Biochemist: The target is a bacterial short-chain dehydrogenase.

Its sequence is: MEVDVKGKVVLVTGGGSGLGEATARAFGRAGCAVAVVDVRASAAERVSKELAAENIESLPLQCDVSDADGVFETVAAVIERFGRIDVIVNNAAVDHTVSVDEMTIEQWDQVIAVNLRGPFLLTKAALPTMRQQQYGHIINIASTAATRAWANASAYHATKWGIVGFGRALGVEGRPDNIRVTTIIPGGMRTHFFDRFEAQGIPMPDMEKLQDPANVAETMLFAVRMPLQSALQEVIVTPLNETSWP

The starting minibinder is: SVESVSVIVRPHPDPSSGKLDVVIRTDLQNIEFTAKDREQAEAVLKVFANQYGVTLEITDNGEFKLKPN

Structure prediction before any mutation:
């Protein structure tokens, strides 16, 4: 009835910190092998070493998800090491907190390339193997930026709305091959995402309104455990004290 | 472990869809999704209950309830 996640191979982008790290741990502790993918080699290696100390099989990989060749090589390395790829968590993301008027074209392009193009590249790289397996699960990390709006985040909003749309389309295409797509829509999380706010002189969020990323990671595990014929398509996960939803 | 939990299951705003909106509230977070029908809502709540260590009850009038173990 439930999908047994033990022995599944999970690739997590942005796996070296924050929600990505929490996700790698959640799946690893549930019995998965975990590819920890991050643009920072040392961050991926640290998380992989800590997983190994818990007897969790893992593979650290350095990859910028905006680099198409790098993405294809990374997915190939996971398949070579583990013989399969079952779950992709598209979590890597960037933002620039700046108005449309002040945002550079390069800042805009970077946000699109990482947050939207990256998930497409990872999906494209994994799909042939998932089709052969007749099993796959793509998890896209959106944001409440995909459901509401605030200033100085236009590129981020565009990508988070776009990833919801991409996930819906992919879910239709993947259904014949038992490839499920889940979009997680989290509210604010206690992560390093906000560290740049202080450096830029931007007001920090109220920490009491932020949720533990480990709790968000558990909803991903929950989504994968759904019976194969059920697809949990879009899940909104907000702090208990969230007042802005919807 | 979860110390408090509740669930609300209500019709989706599109009445022609037959879908259900499910809201799970715990002491830590809100979890919300749309189920295509009652059968899917029940299946999801069973997986949730098993993973989070809570009890799913179905009342005499067919309502779903979650409570801590």
């Amino acid at each position: 009835m439930e999908v047994d996640v033990k022995g599944k191979v999970v690739l997590v982008t942005g796996g070296g910190s924050g929600l990505g790290e929490a996700t790698a741990r959640a799946f690893g502790r549930a019995g998965c092998a975990v590819a920890v993918v991050d643009v920072r080699a040392s961050a991926a290696e640290r998380v992989s070493k800590e997983l190994a100390a818990e007897n969790i099989e893992s593979l650290p990989l350095q990859c910028d998800v905006s680099d198409a060749d790098g993405v294809f090589e990374t997915v190939a390395a996971v398949i070579e090491r583990f013989g399969r790829i079952d779950v992709i968590v598209n979590n890597a993301a960037v933002d620039h907190t700046v108005s449309v008027d002040e945002m550079t074209i390069e800042q805009w392009d970077q946000v699109i390339a990482v947050n939207l193009r990256g998930p497409f590249l990872l999906t494209k790289a994994a799909l042939p193997t998932m089709r052969q397996q007749q099993y796959g699960h793509i998890i896209n990390i959106a944001s409440t930026a995909a459901t509401r709006a605030w200033a100085n985040a236009s590129a981020y909003h565009a990508t988070k709305w776009g990833i919801v749309g991409f996930g819906r389309a992919l879910g239709v295409e993947g259904r014949p091959d038992n490839i499920r797509v889940t979009t997680i829509i989290p509210g604010g999380m206690r992560t390093h995402f906000f560290d740049r706010f202080e450096a830029q002189g931007i007001p920090m969020p109220d920490m009491e309104k932020l949720q533990d990323p480990a709790n968000v990671a558990e909803t991903m595990l929950f989504a994968v455990r759904m019976p194969l014929q059920s697809a949990l398509q879009e899940v909104i996960v907000t702090p208990l004290n969230e007042t802005s939803w919807p | 472990s979860v110390e408090s939990v509740s669930v609300i299951v209500r019709p989706h705003p599109d009445p022609s869809s037959g879908k259900l909106d499910v809201v799970i509230r715990t002491d830590l977070q809100n979890i919300e999704f749309t189920a295509k029908d009652r059968e899917q809502a029940e299946a999801v709540l069973k997986v949730f209950a098993n993973q989070y260590g809570v009890t799913l009850e179905i009342t005499d009038n067919g309502e779903f309830k979650l409570k801590p173990n």

Structural biologist: All the structures and outcomes here come from computation, not from experiment.

Biochemist: What does N30G do, in the binder's third strand?

Structural biologist: It comes out far behind the starting design in the prediction. Binder Asn30 pairs backbone to backbone with target Thr238, and also hydrogen-bonds to that threonine and to the backbone of Pro239. With glycine, the binder has no reliable placement, perhaps because a polar side chain is gone and the strand is floppier. Asn30 stays.

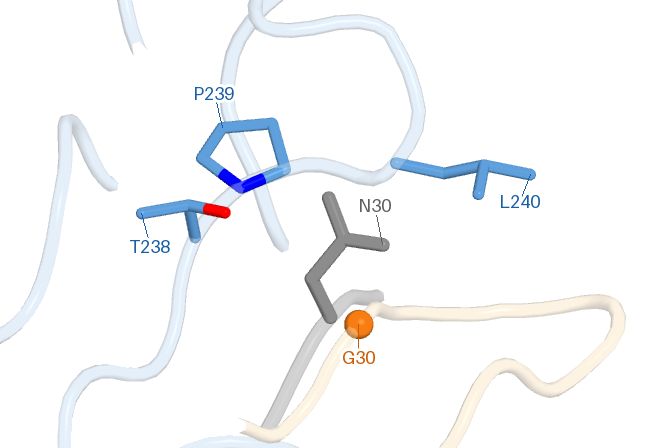
N30G near target Thr238, Pro239 and Leu240, with the old side chain in gray, the new residue in orange and the target in blue. Here and below, any dashes link polar atoms that lie close in one sampled model; the text follows the consensus of the predictions, so the two can differ.

Biochemist: And V44F, in the first helix?

Structural biologist: That is predicted to stabilize the complex greatly, and it becomes the best design so far. Binder Val44 rests against target Phe222 and Met226. Phenylalanine keeps Met226 and reaches Ser230, Ala231 and Leu232, so the ring probably fills a largely nonpolar patch more completely. Binder Phe33 now meets target Phe222 and binder Gln29 meets target Val237, although binder Gln40 loses its hydrogen bond to the Ala231 backbone.

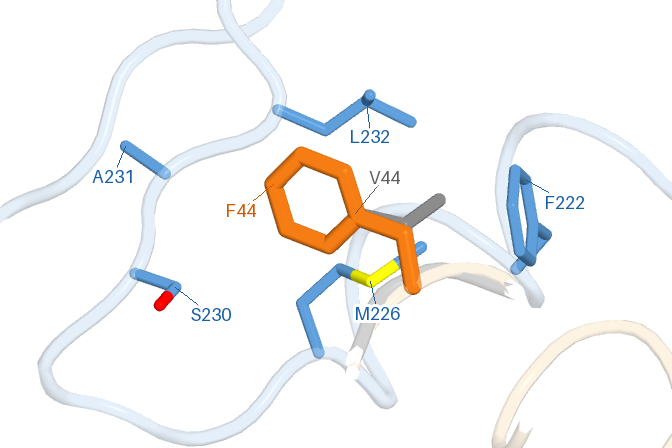
V44F with target Phe222, Met226, Ser230, Ala231 and Leu232.

Biochemist: How about Q40Y, a turn earlier in that helix?

Structural biologist: The calculation strongly disfavors it. Binder Gln40 now only grazes target Ser230 and Ala231. Tyrosine settles against Ser230, while binder Leu28 loses contact with target Asn215. The ring may shift the way the binder sits, and Gln40 is kept.

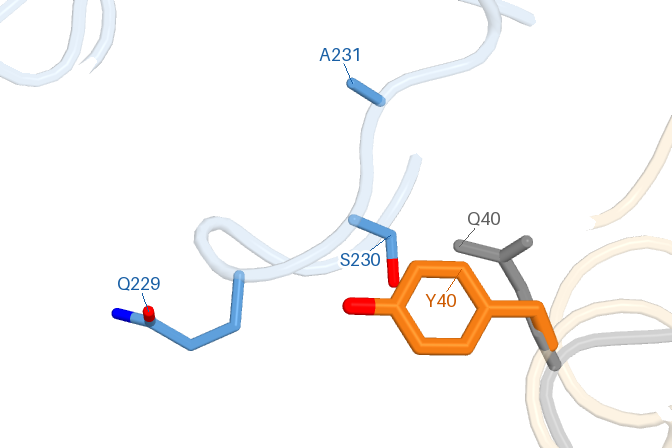
Q40Y beside target Gln229, Ser230 and Ala231.

Biochemist: What happens with F44R?

Structural biologist: Predicted binding is much weaker, and Phe44 remains. This mutant has no dependable bound structure, so its contacts can't be read. Presumably the patch around target Met226 and Leu232, which the ring covers, offers little compensation for burying a charge.

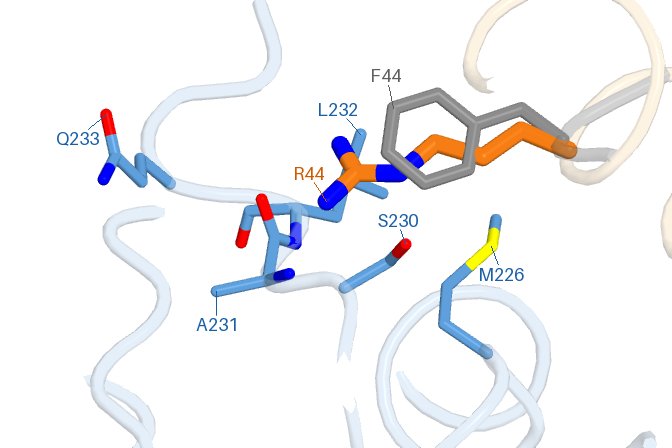
F44R overlaid on the earlier design's pose, with target Met226, Ser230, Ala231, Leu232 and Gln233.

Biochemist: And A43V, right next door?

Structural biologist: This mutant comes out ahead in the prediction. Binder Ala43 makes no lasting contact with the target, whereas valine reaches target Pro227. Its extra methyl groups probably extend the nonpolar interface onto the proline ring. The best design so far now carries both V44F and A43V.

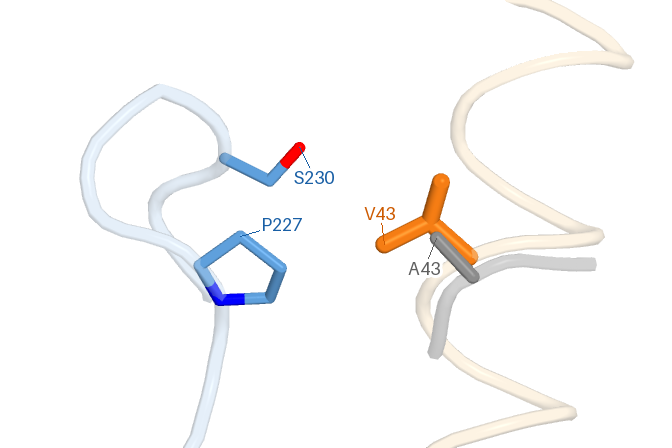
A43V near target Pro227 and Ser230.

Biochemist: On that background, what does F44L do?

Structural biologist: It is predicted to destabilize the complex severely, so it is dropped. Leucine holds on to target Met226 and Leu232 but misses Ser230 and Ala231. Elsewhere, binder Asn30 gains a hydrogen bond to target Thr238, and binder Arg25 loses a contact it has by now with target Leu240. Being hydrophobic seems insufficient here without the ring's reach.

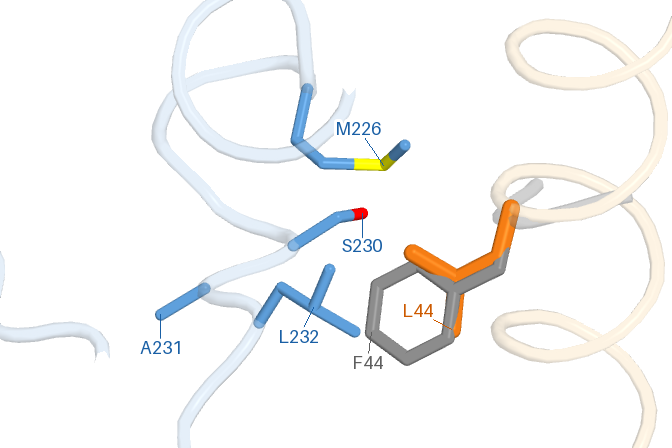
F44L with target Met226, Ser230, Ala231 and Leu232.

Biochemist: What about N61D, in a binder loop?

Structural biologist: Predicted binding is essentially unchanged. Neither asparagine nor aspartate steadily engages the target, which probably explains why the added charge matters little. Asn61 is retained.

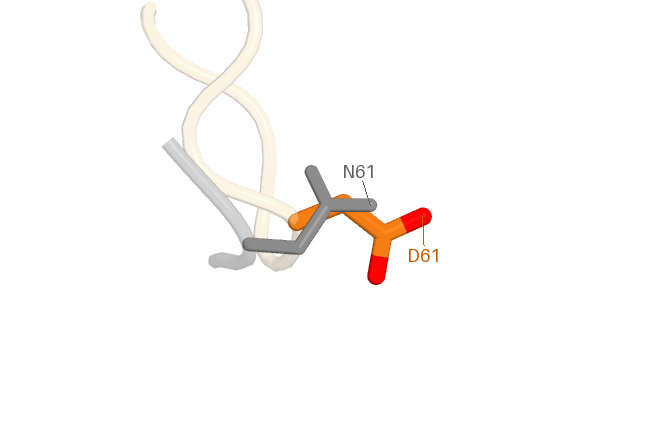
N61D, with no target residue near enough to be drawn.

Biochemist: And D27Q, in the loop before the third strand?

Structural biologist: It comes out about level with the best design so far and isn't adopted. Both side chains only brush target Leu240. Binder Arg25 loses its contact with that leucine at no evident cost, so that loss alone is a poor explanation for other mutants' outcomes.

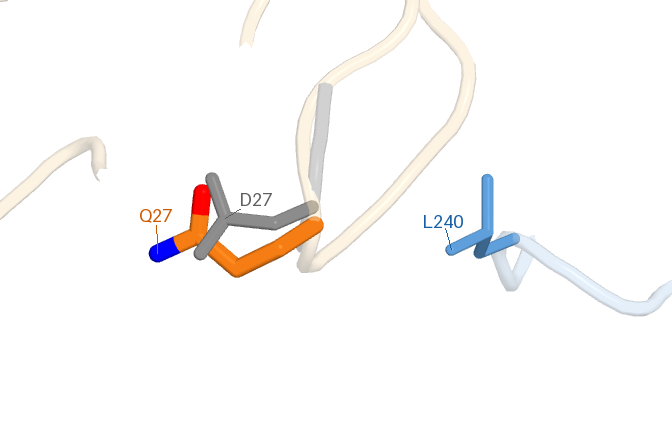
D27Q beside target Leu240.

Biochemist: How does D27Y fare at the same spot?

Structural biologist: It falls far behind in the prediction, and Asp27 stays. The mutant can't be placed on the target with any certainty, and aspartate's slight contact with Leu240 doesn't explain why. Since neutral glutamine is tolerated, tyrosine's bulk or its effect on the loop is a likelier cause than the lost charge.

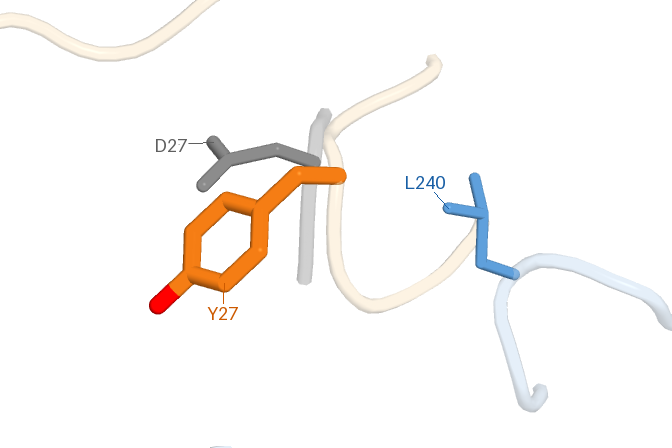
D27Y overlaid on the earlier design's pose, near target Leu240.

Biochemist: Back in the third strand, what about N30D?

Structural biologist: It is heavily disfavored by the calculation. In the best design so far, binder Asn30 pairs with the backbone of target Thr238 and hydrogen-bonds to the backbones of Pro239 and Leu240. Aspartate gives no trustworthy bound arrangement. It has nearly the same shape but is charged and, like glycine, lacks a side-chain hydrogen-bond donor. That suggests the amide matters, and it is kept.

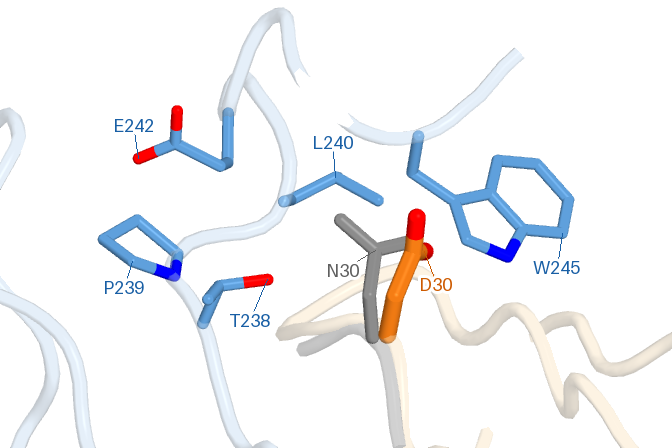
N30D overlaid on the earlier design's pose, with target Thr238, Pro239, Leu240, Glu242 and Trp245.

Biochemist: What does Y52H do, farther along the helix?

Structural biologist: Predicted binding is weaker, so Tyr52 stays. The tyrosine lightly touches target Glu218, Thr219 and Phe222, while histidine skims only Glu218. Binder Ile31 also parts from target Thr219, and binder Arg25 from target Leu240. The larger ring may help support the packing around it.

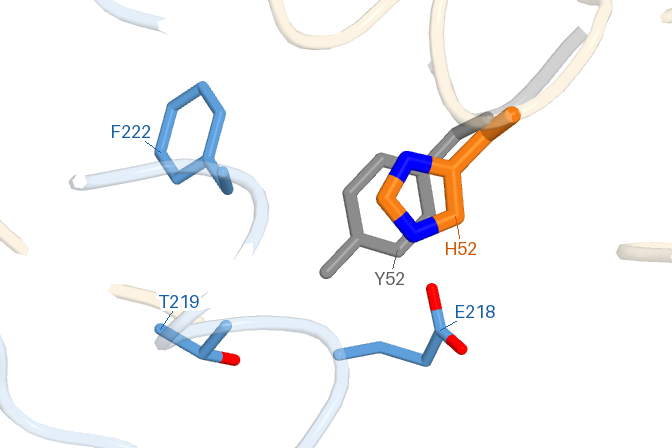
Y52H near target Glu218, Thr219 and Phe222.

Biochemist: And F44V, restoring the original residue with Val43 present?

Structural biologist: That lands well behind in the prediction, by a large margin. Valine contacts target Phe222, Met226 and Leu232, but not Ser230 or Ala231. Binder Gln40 regains its bond to the Ala231 backbone, yet binder Phe33 leaves Phe222, and binder Gln29 loses a hydrogen bond to target Gln211. Val43 apparently can't substitute for Phe44, which remains.

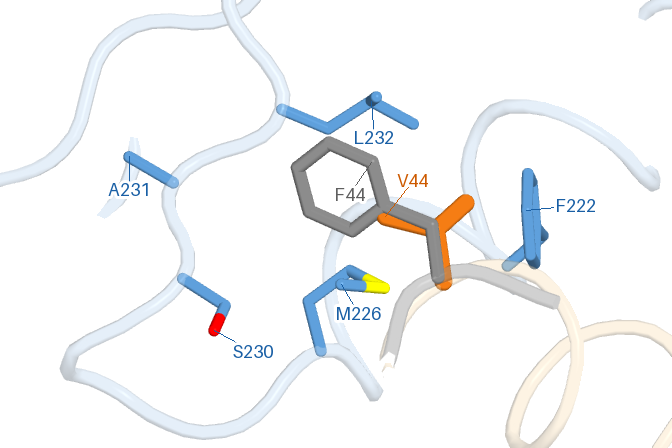
F44V with target Phe222, Met226, Ser230, Ala231 and Leu232.

Biochemist: What about Q40W?

Structural biologist: The calculation disfavors it, and Gln40 is kept. Tryptophan lies against target Gln229 and Ser230, where glutamine makes little contact, but binder Phe44 loses target Ala231 and the contacts around target Leu240 rearrange. Both aromatics at this position may disturb the fit elsewhere. Size alone isn't the explanation, because the smaller tyrosine does more harm.

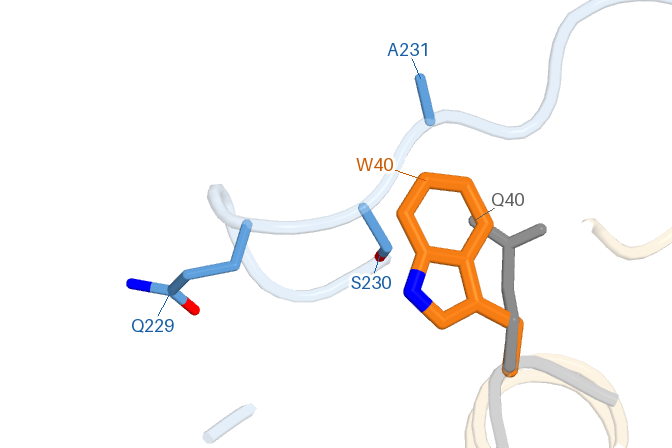
Q40W beside target Gln229, Ser230 and Ala231.

Biochemist: How does V47L do, in the same helix?

Structural biologist: It is predicted to destabilize the complex sharply and is set aside. Valine and leucine both contact target Glu2, Phe222, Arg225 and Met226, so those contacts don't explain the drop. Among other shifts, binder Phe44 loses target Ala231, and binder Tyr52 settles against target Glu218. Perhaps the longer side chain nudges the helix out of a snug fit.

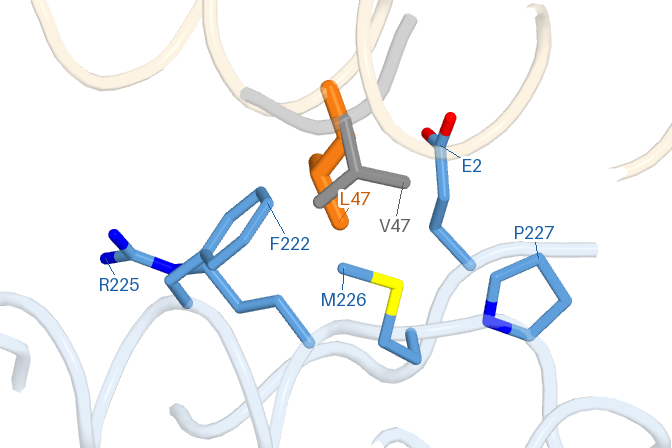
V47L with target Glu2, Phe222, Arg225, Met226 and Pro227.

Biochemist: And T34Y, in the third strand?

Structural biologist: The prediction shows no real difference, and the mutation isn't carried forward. Either residue makes only glancing contact with target Glu234, so the ring seems to find nothing new to grip.

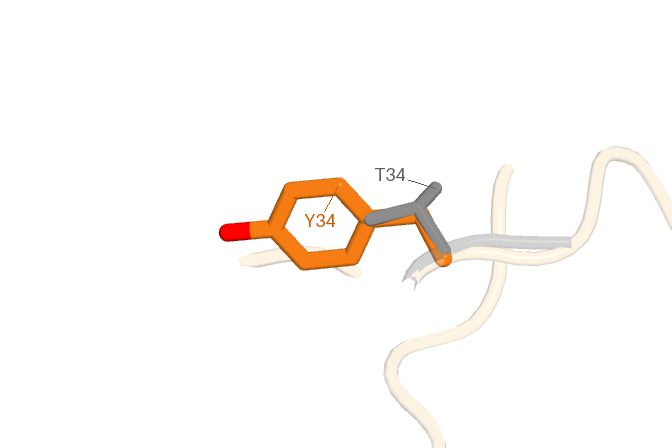
T34Y, with no target residue close enough to appear.

Biochemist: Which design is best overall?

Structural biologist: The one with A43V and V44F, which has a confidently modelled interface and much stronger predicted binding than the start.

Its sequence is: SVESVSVIVRPHPDPSSGKLDVVIRTDLQNIEFTAKDREQAEVFLKVFANQYGVTLEITDNGEFKLKPN

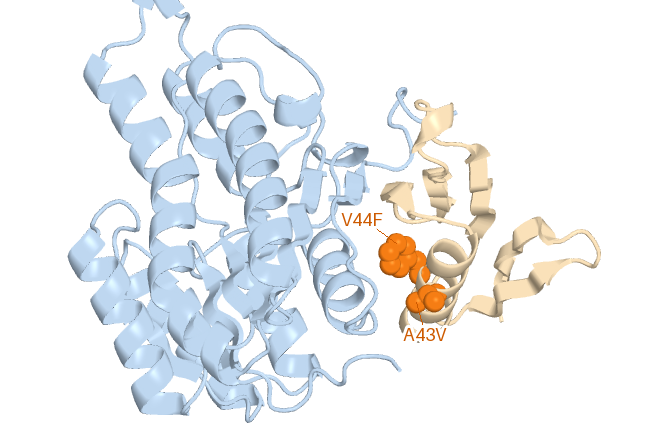
The whole final complex, with the target in pale blue, the binder in pale orange and the side chains changed by A43V and V44F as orange spheres.

Biochemist: So what does this target want from a binder?

Structural biologist: The predictions favor a paired strand beside a closely fitted helix. In the strand, binder Asn30 and Glu32 make backbone hydrogen bonds with target Thr238 and Ile236, and position 30 prefers its amide. Binder Ile31 and Phe33 add nonpolar packing, though neither is varied here.

On the helix, the favored binder residues are Phe44, spanning target Met226, Ser230, Ala231 and Leu232; Val43, against target Pro227; and compact Val47, beside target Phe222 and Arg225. Tyrosine is preferred to histidine at position 52. Binder Asn50 and Gln51, also unvaried, supply hydrogen bonds, the former to target Glu2 and the latter to target Glu218, Arg225 and the Phe222 backbone.

The predictions argue against glycine or aspartate at binder position 30, smaller aliphatic residues or arginine at 44, leucine at 47, tyrosine at 27 and large aromatics at 40. Added bulk is favored only where it appears to extend the nonpolar fit, at positions 43 and 44.